Fitting an antibody to a charged face of a PIN-like protein

How does an antibody grip a surface where positive and negative charges sit side by side? Our target, a DUF5615 family PIN-like protein from Alphaproteobacteria, mixes arginines with acidic residues, so a side chain drawn to one neighbour may be repelled by the next. All the structures here are computed, and every change in binding is a prediction rather than a measurement.

The target: MRFAIEACVPAQLAVALRAFGADVTLASGRPGMPDDEVLSGSVSRDRVLITSDKDFGELVFRDGKAAVGVVLIRFDIVFDVLADETAKRILALEGEGRGVFAVLERTSVRIRHMPG

The starting antibody Fv: VH: EVQLQESGPSLVKPSQTLSLTCSVTGDSVTNESWSWIRKFPGNKLEYMGYIYDDGVTNYHPSLKSRISITRDTSKNQYYLQLNSVTTEDTATYYCASDDDYVWGAGTTVTVSS VL: DIVLTQSPATLSVTPGDSVSLSCRASQSIYSDLHWYQQKSHESPRLLIKYASTLMSGIPSRFSGSGSGTDFTLSINSVETEDFGMYFCQQARKRPYTFGGGTKLEIK

Numbering runs sequentially along each chain. Antibody residues are marked heavy or light, and the rest are the target's. At the outset, the heavy loops face Arg2, Arg18, Asp23, Arg45 and Arg47, while the light chain meets Met1, Gly21, Asp46, Glu96 and Arg98. Each mutant is made from and compared with the reference, the best design so far.

How would you characterise the impact of heavy D98G on the bound state? It is predicted to be stabilised. In CDR-H3, heavy Asp98 makes a backbone hydrogen bond to Arg2 but holds its negative charge near Asp23. Glycine only grazes both, and heavy Asp27 and Glu32 gain salt bridges to Arg45 and Arg2. Relief of repulsion plausibly contributes, although heavy Glu32 now approaches Asp23 itself. This mutant becomes the reference.

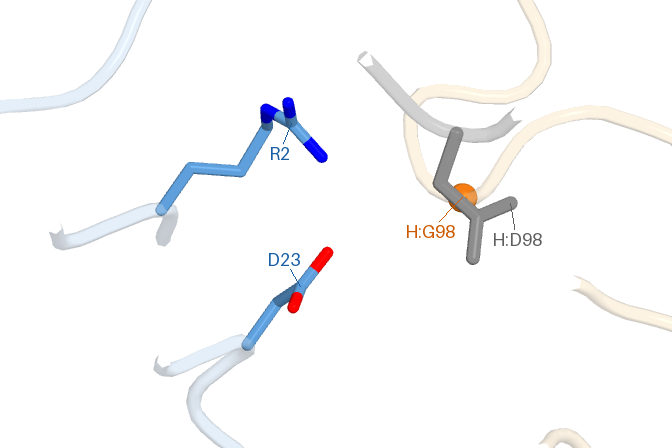
Heavy D98G beside Arg2 and Asp23, with the old side chain gray, the new one orange and target residues blue. The close-ups each come from a single predicted structure, whose polar contacts are dashed; a bond that most other predictions lack is treated as absent in the text.

Do heavy E32D, light K93R and light R94Q together make the association less stable? No, it is predicted to become more stable. The shorter heavy Asp32, in CDR-H1, keeps the salt bridges to Arg2, Arg45 and Arg47 without crowding the charge of Asp23. In CDR-L3, light Gln94 gives up a salt bridge to Asp23 but retains the packing and the backbone bond to Gly21; light 93 makes little contact either way. We cannot apportion the credit, and all three are carried forward.

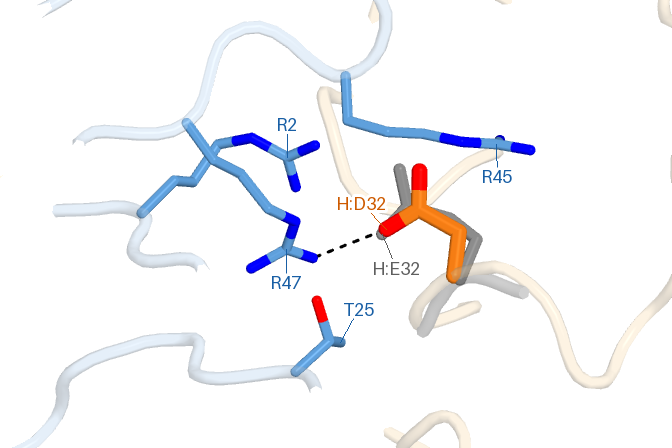
Heavy E32D with Arg2, Thr25, Arg45 and Arg47.

What do heavy G98H, light A91F and light Q94N do to binding? They impair it, by prediction. Heavy His98 adds a hydrogen bond to Asp23, but light Phe91 trades its backbone bond with Met1 for packing, and the shorter light Asn94 loses its hold on Gly21. Heavy Asp32 also parts from Arg2 and Arg45. The losses seem to outweigh the gains, and the reference stays.

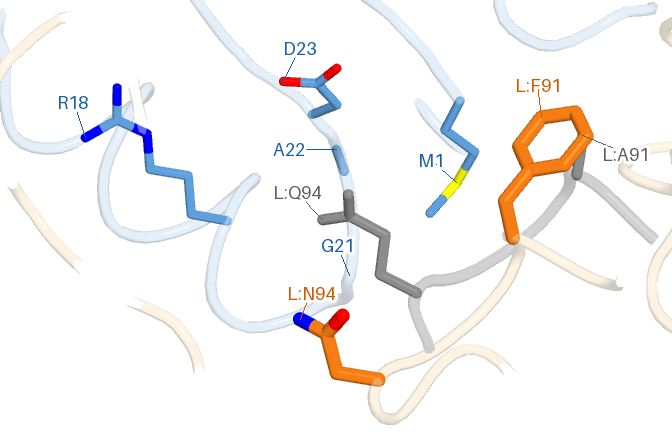
Light Q94N and A91F near Met1, Arg18, Gly21 and Asp23.

How does light A91G affect the bound state? The model finds it stabilised. This CDR-L3 position bonds to Met1 through the backbone, which needs no methyl group. The bond survives, and light Tyr30 and Asp32 now pack against Glu96, perhaps because glycine lets the loops settle closer. This mutant is the new reference.

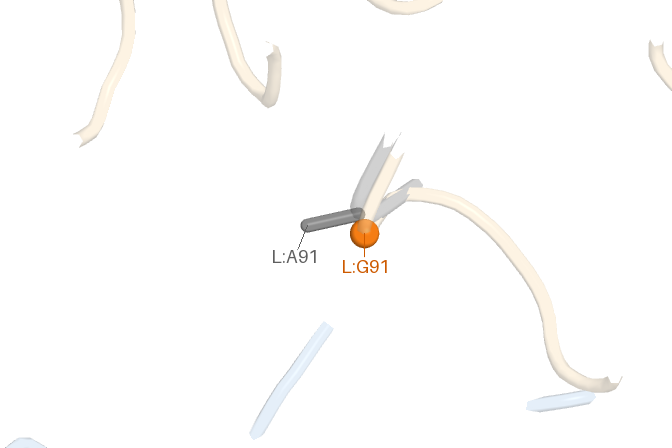
Light A91G, with no target residue near enough to be drawn.

Do heavy D32E, light Y30H and light R92F make the association less stable? Yes, much less stable in the prediction. Light His30 gains a hydrogen bond to Glu96, but light Phe92 offers only packing where arginine had a salt bridge to Glu96 and bonds to the backbones of Met1 and Leu91. Heavy Glu32 loses the arginines, although glutamate reached them earlier, so its length alone cannot explain this. We keep the reference.

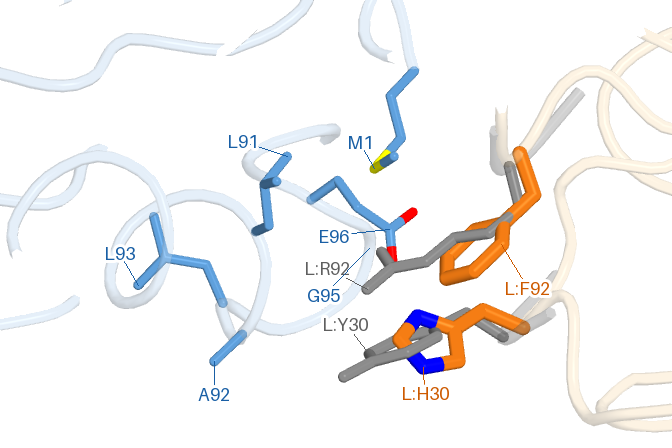
Light R92F and Y30H around Met1, Leu91 and Glu96.

Can you explain what heavy D54E does to binding? It is predicted to impair it severely. Heavy Asp54, in CDR-H2, forms a salt bridge with Arg18. Glutamate preserves the charge, yet no reliable bound structure emerges, leaving no contacts to inspect. Charge alone is apparently insufficient, and the substitution is dropped.

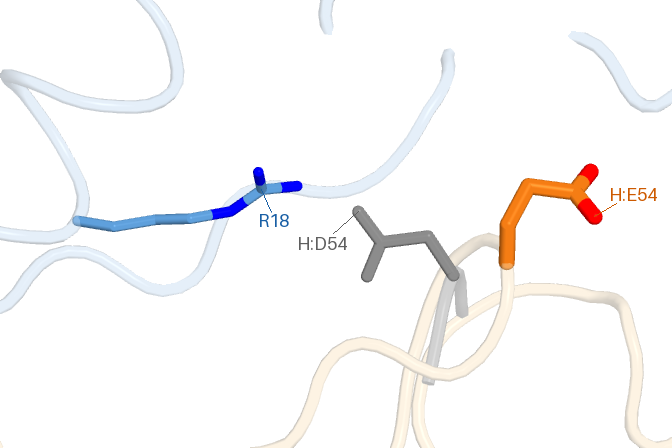
Heavy D54E beside Arg18.

What is the impact of light Y30F, Y50R and Y96M on the bound state? It is greatly destabilised in the calculation, which cannot place the antibody with confidence. In the reference, light Tyr30 rests on Glu96, light Tyr50 packs against and hydrogen-bonds to Arg98, and light Tyr96 hardly meets the target. An arginine facing Arg98 could be repelled, but this mutant cannot isolate that effect. None is kept.

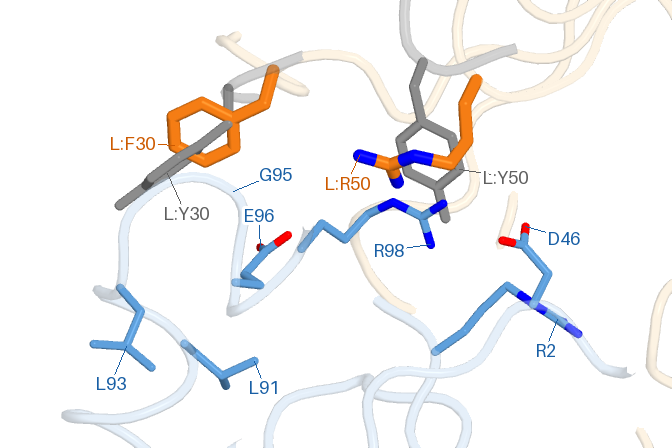
Light Y50R and Y30F near Asp46, Glu96 and Arg98.

Does heavy Y52E make the association less stable? Yes, it is expected to be far less stable. The CDR-H2 tyrosine lies against both Arg18 and Asp23. Glutamate gains a salt bridge to the first and a hydrogen bond to the backbone of Val24, but brings like charge to the second. A neutral ring probably suits these opposite neighbours better, and tyrosine stays.

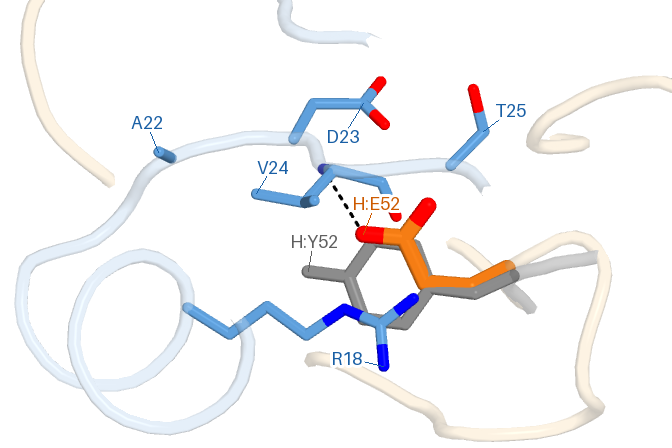
Heavy Y52E with Arg18, Asp23 and Val24.

What does light R93N do to binding? Predicted binding falls sharply. Light Arg93 packs against Gly21, whereas asparagine finds no lasting contact. Next door, light Arg92 loses its backbone bond to Met1 and light Gln94 leaves Asp23. The long side chain may help seat the whole loop, and we retain it.

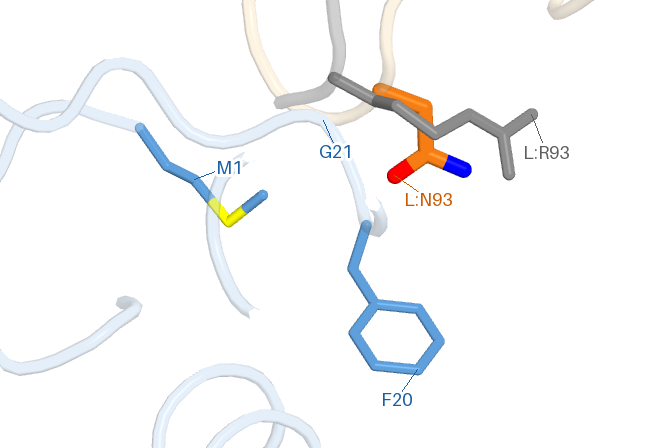
Light R93N near Met1, Phe20 and Gly21.

How would you describe the effect of light Y50E on the bound state? It is strongly destabilised in the model. In CDR-L2, glutamate replaces the tyrosine's hydrogen bond to Arg98 with a salt bridge, while heavy Asp32 loses Arg45 and light Tyr30 loses Glu96. An exposed ion pair, competing with water, may be poor compensation for a ring lying against arginine. The reference stands.

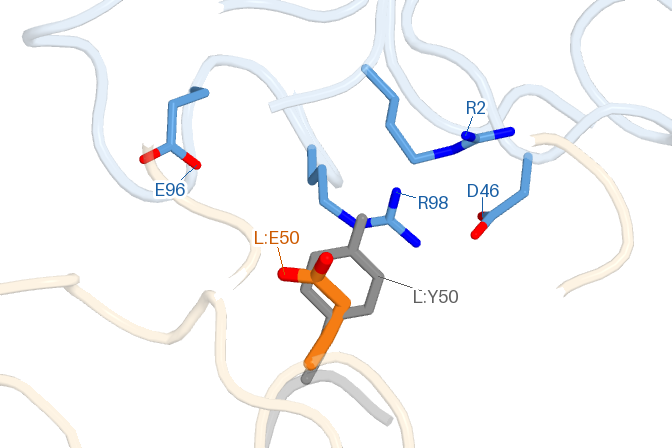
Light Y50E near Asp46 and Arg98.

Does light Y30F alone make the association less stable? No, predicted stability is about the same. The CDR-L1 ring still packs on Glu96 and now touches Ala92, so the hydroxyl appears dispensable. The earlier triple mutant therefore probably suffered from its other substitutions, or from the combination. With no clear gain, tyrosine remains.

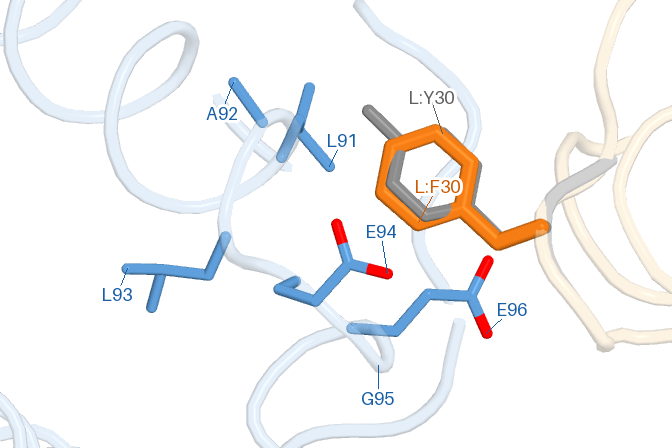
Light Y30F beside Ala92 and Glu96.

What do heavy D27V, heavy N31V and light Y96T do to binding? They are predicted to impair it greatly. Heavy Asp27 had a salt bridge to Arg45, while the other two positions made only glancing contact. None of the replacements engages the target steadily, the antibody shifts, and heavy Asp32 also lets go of Arg45. Losing that arginine is a plausible cause, though no single substitution can be blamed. All are discarded.

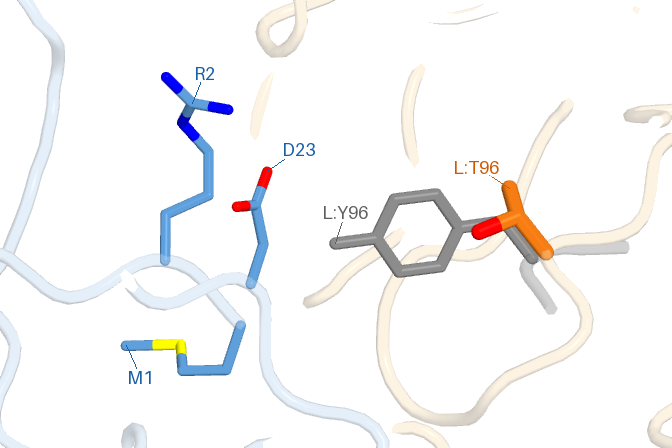
Light Y96T near Met1, Arg2 and Asp23.

What impact does light Q94H have on the bound state? It is computed to be destabilised. Histidine preserves the backbone bond and packing at Gly21 but no longer packs against Asp23. The flexible glutamine seems better able to span both, and it stays.

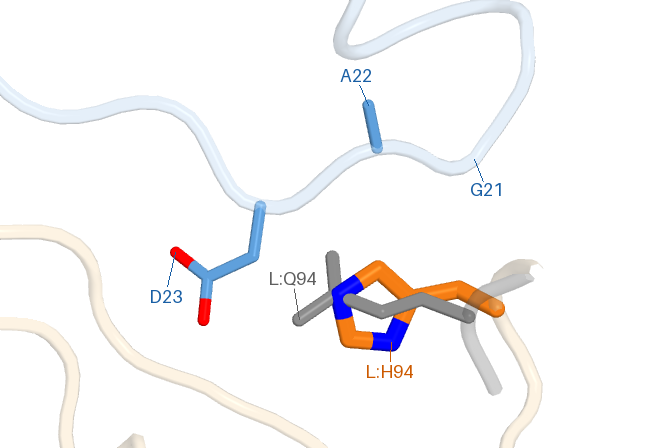
Light Q94H with Gly21, Ala22 and Asp23.

Do light Y30L, Y50D and R93H make the association less stable? Yes, predicted stability drops steeply, and no trustworthy complex is found. The substitutions replace side chains that rested on Glu96, Arg98 and Gly21, respectively. Single changes at light 50 and 93 were already costly, but the shares here are unknown. The reference is unchanged.

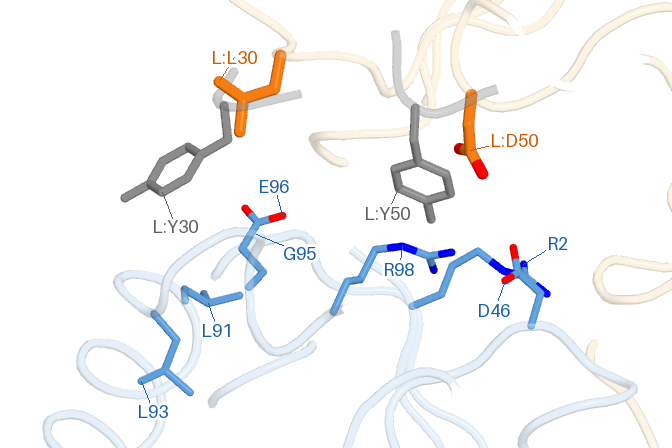
Light Y50D and Y30L near Asp46, Glu96 and Arg98.

How does heavy D32L alter binding? It is expected to impair it badly. Leucine still packs against Arg45 but cannot form the salt bridges to Arg2, Arg45 and Arg47. This positive cluster appears to need a countercharge, so aspartate is retained.

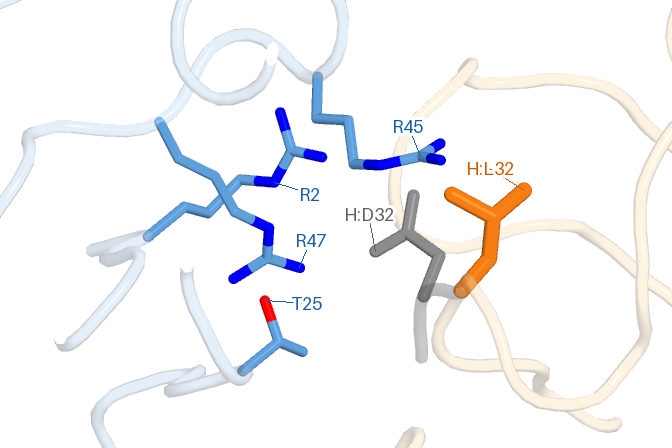
Heavy D32L among Arg2, Thr25, Arg45 and Arg47.

How would you characterise the impact of heavy Y52W on the bound state? The prediction is that it is destabilised. Tryptophan keeps the packing on Arg18 and Asp23 and adds a hydrogen bond to Asp23, while light Gln94 loses its contact there. The larger ring may displace that neighbour, though the contacts do not fully explain the result. We keep tyrosine.

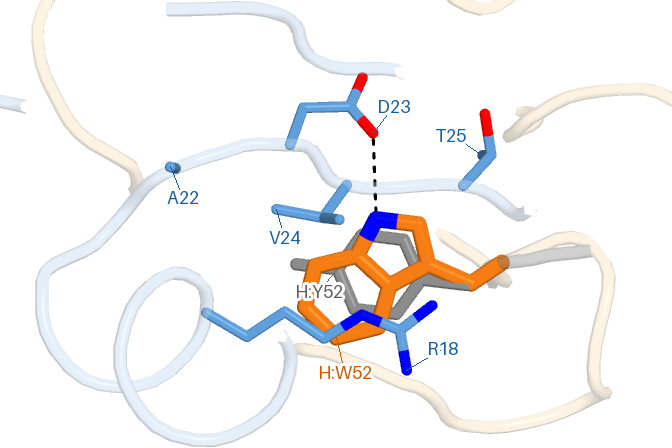
Heavy Y52W beside Arg18 and Asp23.

Does heavy D32W make the association less stable? Yes, far less stable by computation. Tryptophan spreads across Ala4, Thr25, Gly41, Ser42, Arg45 and Arg47, but the salt bridges vanish, and heavy Tyr52 and Asp53 lose Arg18. As with leucine, packing seems unable to replace charge, and the substitution is rejected.

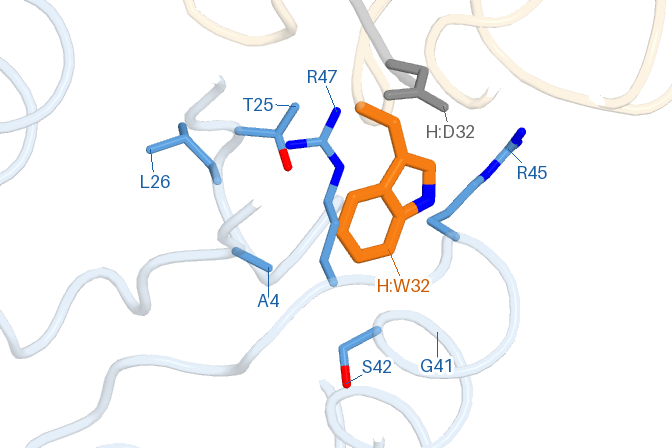
Heavy D32W with Ala4, Thr25, Gly41, Ser42, Arg45 and Arg47.

What does heavy D54V do to binding? It is predicted to impair it severely. Valine removes the carboxylate that paired with Arg18, and the model finds no dependable way to seat the antibody. Since glutamate fared similarly, both the charge and the shape of aspartate may matter. The reference stays.

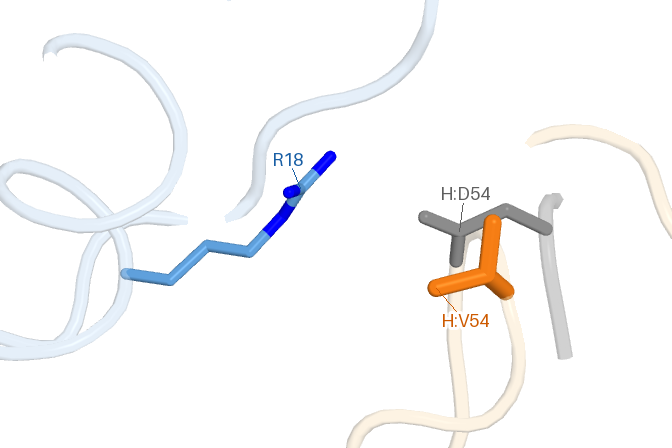
Heavy D54V beside Arg18.

The best design overall carries heavy E32D and D98G with light A91G, K93R and R94Q. Its modelled interface is confident, and it is predicted to bind far better than the start.

The final sequence: VH: EVQLQESGPSLVKPSQTLSLTCSVTGDSVTNDSWSWIRKFPGNKLEYMGYIYDDGVTNYHPSLKSRISITRDTSKNQYYLQLNSVTTEDTATYYCASGDDYVWGAGTTVTVSS VL: DIVLTQSPATLSVTPGDSVSLSCRASQSIYSDLHWYQQKSHESPRLLIKYASTLMSGIPSRFSGSGSGTDFTLSINSVETEDFGMYFCQQGRRQPYTFGGGTKLEIK

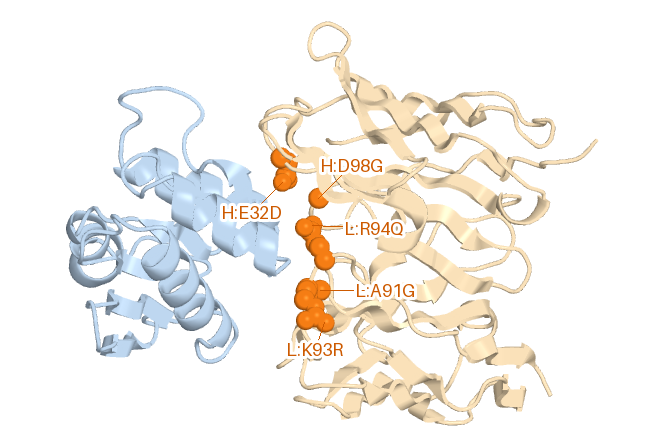
The whole final complex, with the target pale blue, the antibody pale orange and side chains that differ from the start as orange spheres.

So what does this target want? The predictions favor short acidic side chains against its arginines: aspartate at heavy 32 for Arg2, Arg45 and Arg47, and at heavy 54 for Arg18, supported by heavy Asp27 and Asp53. They favor tyrosine at heavy 52 and light 50, and either tyrosine or phenylalanine at light 30. Glycine suits heavy 98 and light 91, where the backbone makes the bond. Light Arg93 and Gln94 are preferred along Gly21, and light Arg92 pairs with Glu96, although it was never changed alone.

The predictions argue against bringing negative charge close to Asp23, covering the arginine cluster with hydrophobic bulk, and trading a well-packed tyrosine for a salt bridge. Even a conservative substitution can be costly where an aspartate already meets its partner.